The target was a MarR family transcriptional regulator from Methanobrevibacter sp., possibly a single domain of the full protein. Its site was a mostly helical surface with a short stretch of loop, where hydrophobic side chains lay among charged ones.

Target sequence: MIDLNSGDERIPFTPVALYIDYISIQYTKYLKDNYPEITPRDFTYLSTIHHNPGLTQRELSEILFVSEANVAQIIKRLEKNELVHRGSDENNKSKKILNVTDKAKLIISSLLKEMYEFDSKFFEDYSDEEAEKFKKMIHAYYDWANLFVNFK

Starting binder, a 126-residue nanobody: QVQLVESGGGLVQAGGSLRLSCAVSGRGSSRFIIGWFRQAPGKEREFVAGISGSGDSTYVADSAKGRFTISRDNAKNSVYLQMDSLKPEDTALYYCAAGPPLNGNVEIPEYEVFYWGQGTQVTVSS

Modelled complex:
């Protein structure tokens, strides 16, 4: 891969977003290699539905910044693979809502544990205070990054 | 990683008491919700009680409410399940479990458990 950091002196000048983009590329390869029956994009959909049960496909398209046509195509595939279930809203039977299946919940939780352990190995070289500060700063930057897509 | 070791199981007569202990160790272990699950022969494993990392929030399943109390002593790296007024129906293998915080909820779904202990047997004779 191209080395975007040619030594320690460039670290303060490399944008955070560029590091995250590079990390995301490597993470995507990990998902492809270790979960070949589920695309990395499928994990994004499953995680979003899991944390927001009862979403419609339209709401999902709004959250993920993708077309409703693309959402419909992906949801159809996820249903075929028994990862998502579409049901009717109790108060509006024409309204189709989304939930993850038990199969999907197990996959999501397994991945979360794997990533927790991956992070834990990284932090072995750092104090508890340093590790906590790193996590808090990344979370703060996640909140800040909403400015990329929201009106300021 | 987190490690969990249960102790305190045994044979007790109905109406009696037992105190289960879970020794909790590993980096970040004080941040985990700790719960107790149990599995009777031929039955699915079920949640019994849970406690937050700080010990400030607890939950006890309806089948054990009023009889079981969960507590946590982070200075001793231990979680305790005090079981009073035991019934033959409480006979099961009891597991200590650790999972990530759930926005104030301390009832851990089984699929959210990251780490399990080996279990300790509780047998309640009639």
């Amino acid at each position: 891969m191209i080395d975007l950091n040619s030594g320690d002196e460039r670290i303060p000048f490399t944008p955070v977003a560029l590091y995250i983009d590079y990390i995301s590329i490597q993470y995507t390869k990990y998902l492809k290699d270790n979960y070949p029956e589920i695309t990395p994009r499928d994990f994004t959909y499953l995680s979003t539905i899991h944390h927001n049960p009862g979403l419609t496909q339209r709401e999902l398209s709004e959250i993920l910044f993708v077309s409703e046509a693309n959402v419909a195509q992906i949801i159809k595939r996820l249903e075929k693979n028994e990862l998502v279930h579409r049901g009717s809203d109790e108060n509006n039977k024409s309204k189709k809502i989304l939930n993850v299946t038990d199969k999907a919940k197990l996959i999501i939780s397994s991945l979360l544990k794997e990533m927790y352990e991956f992070d834990s190995k990284f932090f072995e070289d750092y104090s508890d205070e340093e590790a906590e500060k790193f996590k808090k700063m990344i979370h703060a930057y996640y909140d800040w990054a909403n400015l990329f897509v929201n009106f300021k | 990683q987190v490690q969990l070791v249960e102790s305190g199981g045994g044979l007790v007569q109905a109406g009696g008491s037992l105190r289960l202990s879970c020794a909790v160790s590993g980096r970040g272990s004080s941040r985990f919700i700790i719960g107790w699950f149990r599995q009777a022969p031929g039955k699915e494993r079920e949640f019994v009680a849970g406690i937050s990392g700080s010990g400030d929030s607890t939950y006890v399943a309806d089948s054990a409410k009023g009889r079981f109390t969960i507590s946590r002593d982070n200075a001793k790296n231990s979680v305790y399940l005090q079981m009073d007024s035991l019934k033959p129906e409480d006979t099961a293998l009891y597991y200590c479990a650790a999972g990530p915080p759930l926005n104030g909820n301390v009832e851990i779904p089984e699929y959210e458990v990251f780490y399990w202990g080996q279990g300790t047997q509780v047998t309640v004779s009639s």

Residues are numbered sequentially along each chain, not by an antibody scheme. Every structure and outcome here was computed, and none was measured in an assay.

At the start, the binder's CDR1 loop formed salt bridges from Arg27 and Arg31 to target Asp128 and Glu132, and laid Phe32 against target Tyr116. Its CDR3 loop set Tyr111, Phe114 and Tyr115 along the target helix spanning Lys105 to Glu117. Each variant was made from the running best and compared with it.

The binder with Leu102Phe, in CDR3, was predicted to bind the target more avidly than the starting design. The leucine had made no steady contact, whereas the phenylalanine packed against target Leu112. The longer, flat side chain probably reached hydrophobic surface that leucine could not. This variant became the running best.

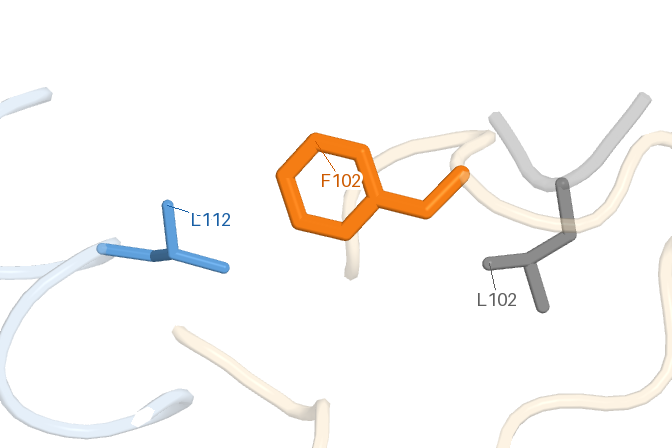
Leu102Phe beside target Leu112, with the old side chain in gray, the new one in orange and target residues in blue. These views use one predicted model apiece and draw its polar contacts as dashes; the text follows the consensus of the predictions, so the two can differ.

Tyr111Arg, in CDR3, strongly disfavored binding in the prediction. The backbone hydrogen bond to target Ser109 survived, but the side chain's packing shifted from target Lys105 to Leu106, and binder Phe102 lost its contact with target Leu112. A positive charge may have been a poor substitute for a ring beside a lysine.

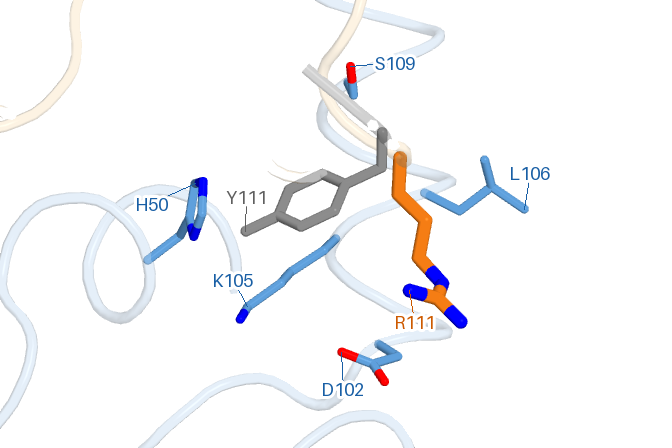
Tyr111Arg with target His50, Asp102, Lys105, Leu106 and Ser109.

When Arg31Thr/Tyr111Met/Phe114Arg was applied across CDR1 and CDR3, contact with the target was expected to weaken greatly. The old residues had supplied the salt bridge to target Glu132 and aromatic packing on target Lys105, Leu112, Lys113 and Tyr116. The variant could not be placed reliably on the target, and the loss could not be assigned to any one swap.

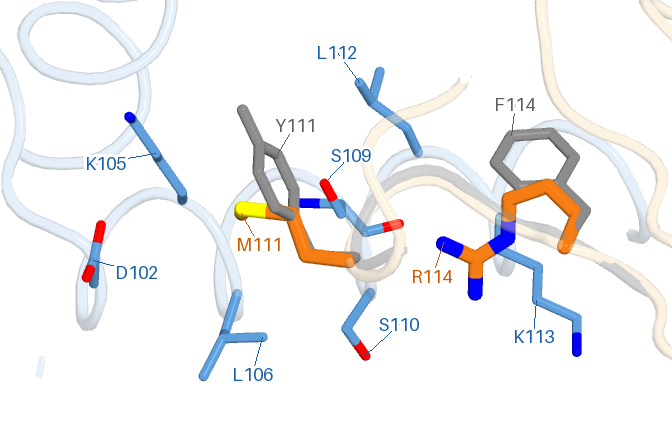
Phe114Arg and Tyr111Met laid onto the earlier design's pose, near target Lys105, Ser109, Leu112 and Lys113.

With Arg31Lys alone, the binder was predicted to bind about as avidly as the running best. The lysine kept the positive charge but made no lasting contact, so the salt bridge to target Glu132 disappeared. That bridge apparently contributed little, as is common for ion pairs that compete with water. The running best kept its arginine.

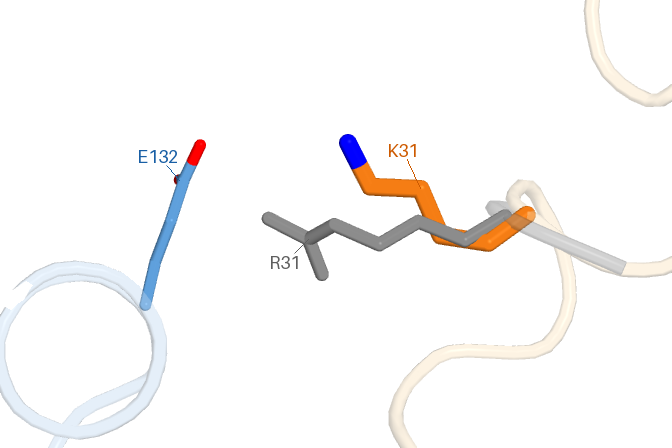
Arg31Lys with target Glu132.

Pro100Gly, in CDR3, heavily disfavored computed binding. The proline had no steady contact to lose, yet the variant had no dependable modelled pose. Proline restricts the backbone and glycine frees it, so this residue may have held the loop in a shape that presented its neighbors to the target.

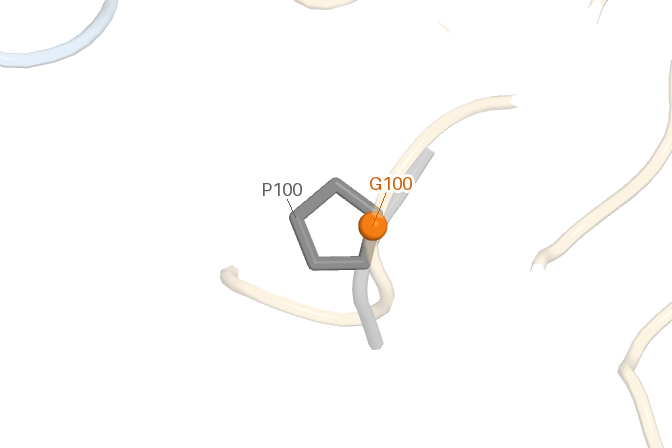
Pro100Gly, with no target residue close enough to be drawn.

When Phe102Ala was applied, the modelled interaction weakened. Alanine did not reach target Leu112, and binder Tyr111 lost its backbone hydrogen bond to target Ser109 while gaining packing on Leu106. Together with the original leucine, this suggested that position 102 needed a large side chain to span the gap.

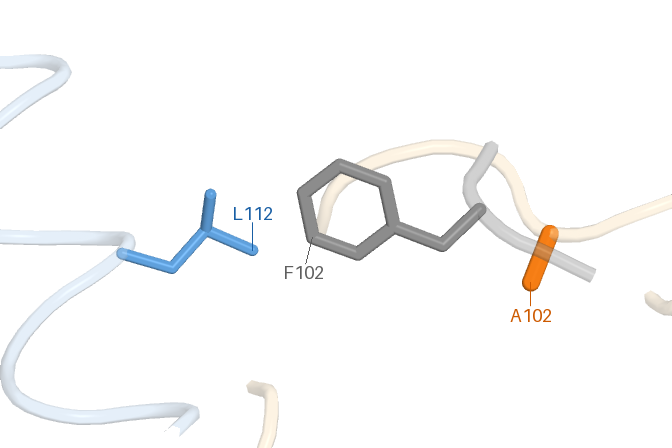
Phe102Ala with target Leu112.

The binder with Phe32Asp, in CDR1, was expected to bind far less avidly than the running best. Phenylalanine had packed on target Tyr116, and with aspartate no trustworthy pose emerged. A small, charged group was presumably unable to replace contact between two aromatic rings.

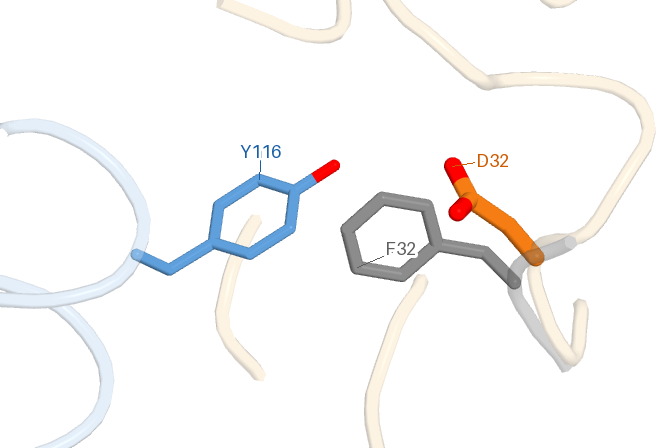
Phe32Asp laid onto the earlier design's pose, beside target Tyr116.

Gly28Met, also in CDR1, was computed to disfavor binding. Glycine had only grazed target Tyr116, while methionine packed on target Asp128 and Glu132, and binder Arg27 gained a hydrogen bond to the backbone of target Ser127. However, binder Phe102 came away from target Leu112. Added contact at the acidic end of the site may have come at the expense of more useful hydrophobic packing.

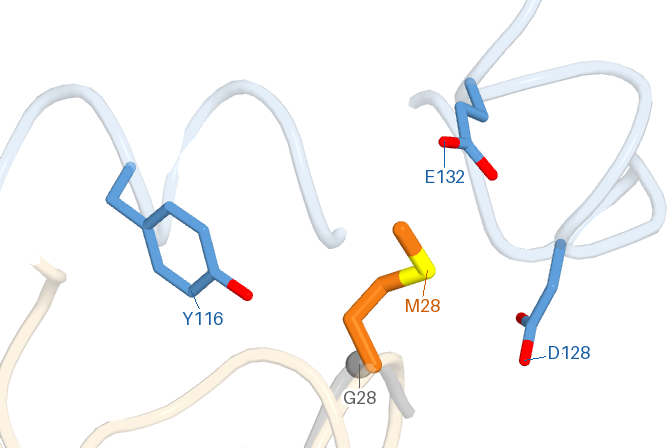
Gly28Met with target Tyr116, Asp128 and Glu132.

When Phe114Trp was applied in CDR3, contact with the target was predicted to strengthen. Tryptophan retained the packing on target Leu112, Lys113 and Tyr116 and the backbone hydrogen bond to Lys113, and added a hydrogen bond to target Ser109. The indole offers both a broad ring and an NH donor, which likely suited a hydrophobic patch bordered by a serine. This swap joined Leu102Phe in the running best.

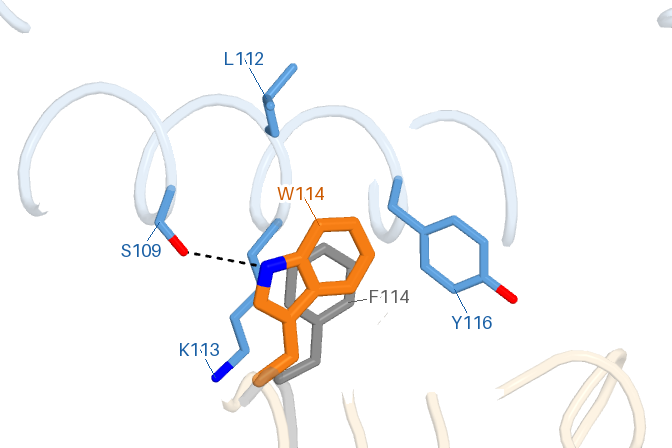
Phe114Trp with target Ser109, Leu112, Lys113 and Tyr116.

The binder with Asn103Ile, in CDR3, was expected to bind less avidly than the running best. Asparagine had brushed target His51, whereas isoleucine made no steady contact. Binder Tyr111 also lost the packing on target His50 that it showed in the running best, so the cost may have been indirect.

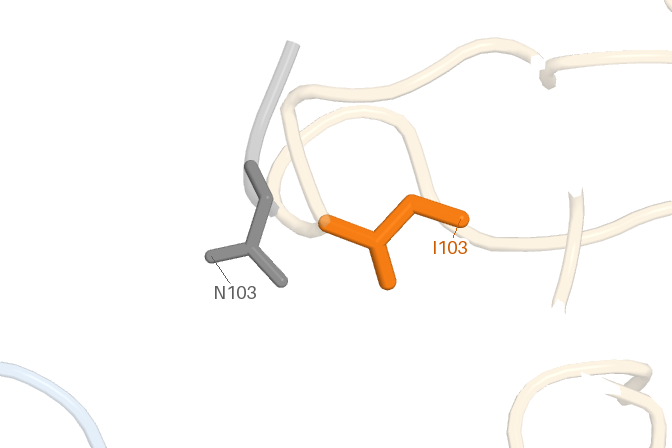
Asn103Ile, with the old binder laid onto the new pose and no target residue near enough to be drawn.

Gly28Ala/Arg31Lys/Tyr115Asn, spanning CDR1 and CDR3, strongly disfavored predicted binding. None of the new residues held a contact, whereas Tyr115 had packed on target Lys113 and hydrogen-bonded to Glu117. The binder also lost the Tyr111 packing on target His50 and the Trp114 hydrogen bond to target Ser109, although its Arg27 gained packing on target Ala131. Arg31Lys had been neutral earlier, which pointed toward the other two swaps without separating them.

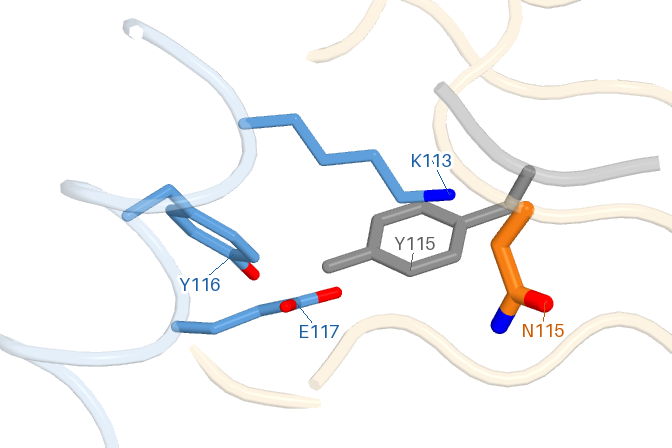
Tyr115Asn with target Lys113, Tyr116 and Glu117.

When Tyr115Glu was applied alone, the computed interaction weakened sharply. Glutamate kept neither of the tyrosine's contacts, and binder Tyr111, Trp114 and Arg27 changed just as in the preceding variant. Repulsion from target Glu117 was possible, but the same pattern had appeared with uncharged asparagine, making loss of the aromatic side chain the simpler explanation.

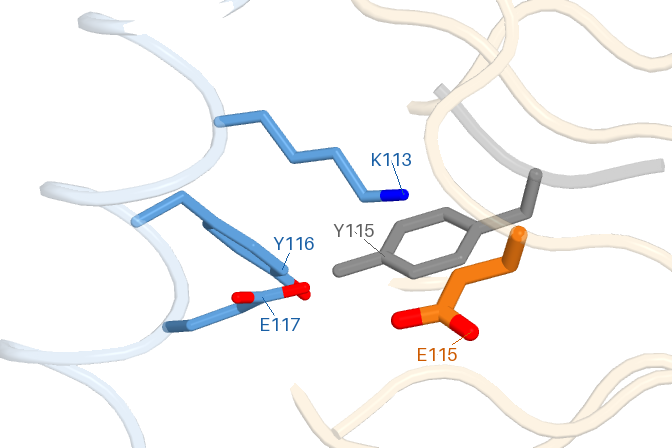
Tyr115Glu with target Lys113, Tyr116 and Glu117.

The binder with Arg31Tyr was predicted to bind about as avidly as the running best. Tyrosine only skimmed target Glu132, so the salt bridge again seemed dispensable, this time along with the positive charge. The swap was not carried forward.

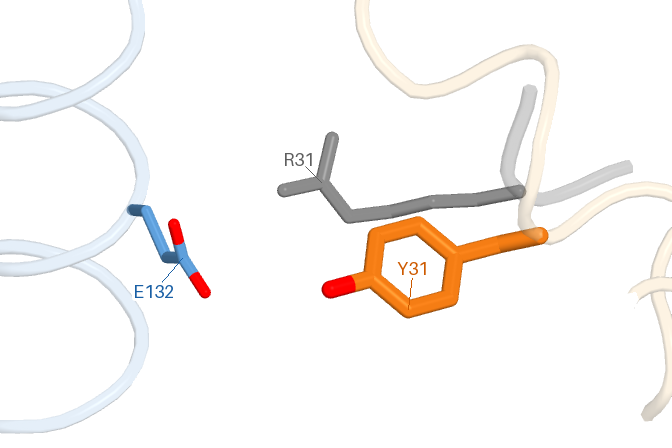
Arg31Tyr with target Glu132.

Arg31Asn/Phe32Tyr/Phe102Asn greatly disfavored binding in the model. The swapped positions lost their respective contacts with target Glu132, Tyr116 and Leu112. Elsewhere, binder Arg27 stopped packing on target Asp128, binder Tyr111 left target His50, and binder Trp114 lost its bond to target Ser109. Making two hydrophobic contact residues more polar was a plausible cause, but no swap was isolated.

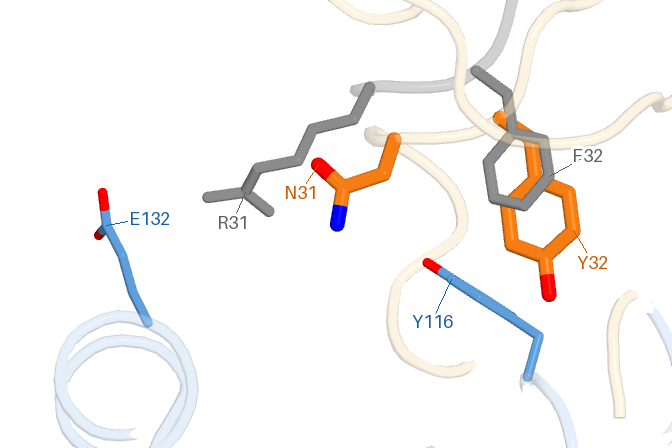
Phe32Tyr and Arg31Asn with target Tyr116 and Glu132.

When Phe32Val was applied, contact with the target was expected to weaken greatly. Valine was hydrophobic but failed to keep the packing on target Tyr116. With the aspartate result, this suggested that the position needed the reach and flat face of a ring, beyond mere hydrophobicity.

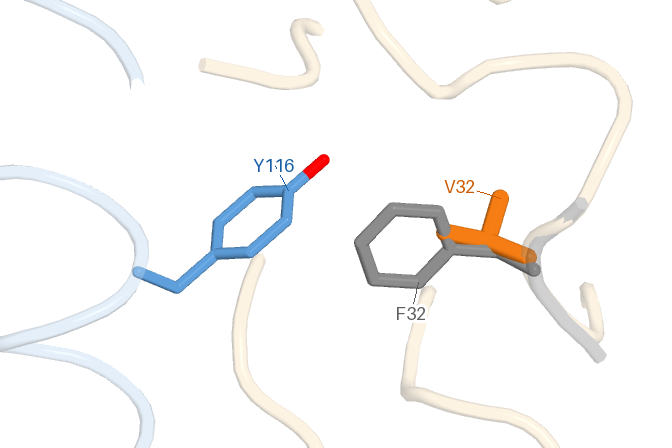
Phe32Val with target Tyr116.

The binder with Tyr111Arg, now in the presence of Trp114, was predicted to bind less avidly than the running best. Arginine packed on target Asp102, Lys105 and Leu106 and formed a salt bridge with that aspartate. It gave up the packing on target His50 and the backbone hydrogen bond to Ser109, however, and brought a like charge close to Lys105. The new ion pair apparently did not repay those costs.

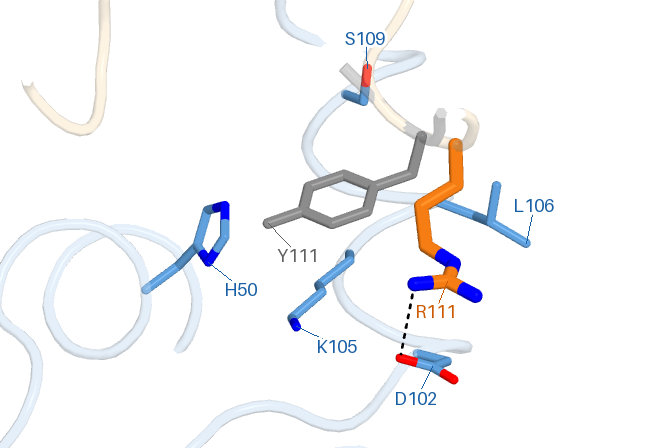
Tyr111Arg among target His50, Asp102, Lys105, Leu106 and Ser109.

Gly99Ser/Asn103Ile/Glu112Tyr, all in CDR3, favored predicted binding. Position 99 still made no steady contact, and the light touch at 103 moved from target His51 to His50. Binder Glu112 had only grazed target His50 and Ser109, but tyrosine hydrogen-bonded to target His51 and packed on Ser109 and Leu112. Binder Tyr111 also gained a hydrogen bond to target His50. The contacts made Glu112Tyr the likeliest contributor, especially since Asn103Ile alone had been unfavorable, but it was never tested separately. All three swaps were kept.

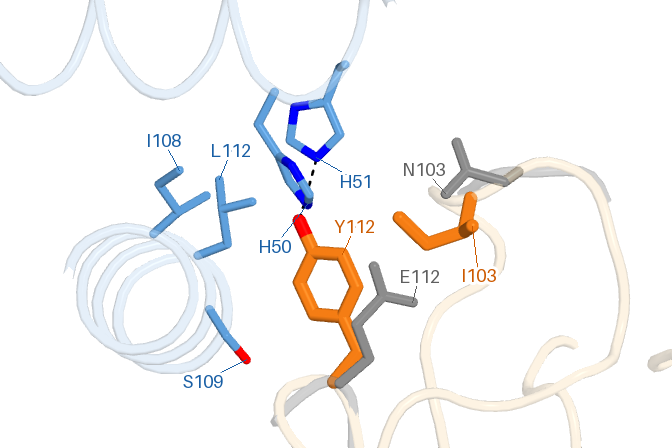
Glu112Tyr and Asn103Ile with target His50, His51, Ile108, Ser109 and Leu112.

The best design overall therefore carried Gly99Ser/Leu102Phe/Asn103Ile/Glu112Tyr/Phe114Trp. It had a confidently modelled interface and was predicted to bind far better than the start.

Final sequence: QVQLVESGGGLVQAGGSLRLSCAVSGRGSSRFIIGWFRQAPGKEREFVAGISGSGDSTYVADSAKGRFTISRDNAKNSVYLQMDSLKPEDTALYYCAASPPFIGNVEIPEYYVWYWGQGTQVTVSS

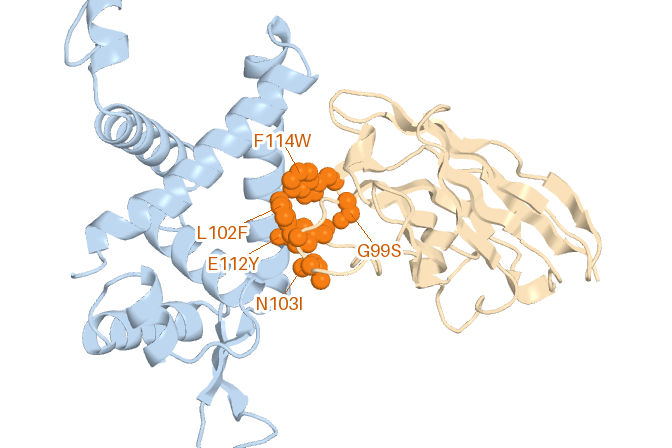
The whole final complex, with the target in pale blue, the binder in pale orange and side chains that differ from the start as orange spheres.

Overall, the predictions favored a binder that covered the target's Lys105 to Glu117 helix with aromatic side chains. Binder Phe32 met target Tyr116, binder Phe102 reached target Leu112, and binder Trp114 packed on both while hydrogen-bonding to target Ser109. Tyrosines at binder positions 111, 112 and 115 combined packing with hydrogen bonds to target His50, His51 and Glu117, respectively, though the case for 112 rested on a combined variant. Binder Arg27 kept its salt bridge to target Asp128 but was never varied, while position 31 tolerated lysine or tyrosine.

The predictions argued against small or charged replacements for these rings, a positive charge beside target Lys105, methionine at binder position 28 and glycine in place of binder Pro100. They favored added aromatic packing, ideally with a hydrogen bond, that left the existing contacts intact.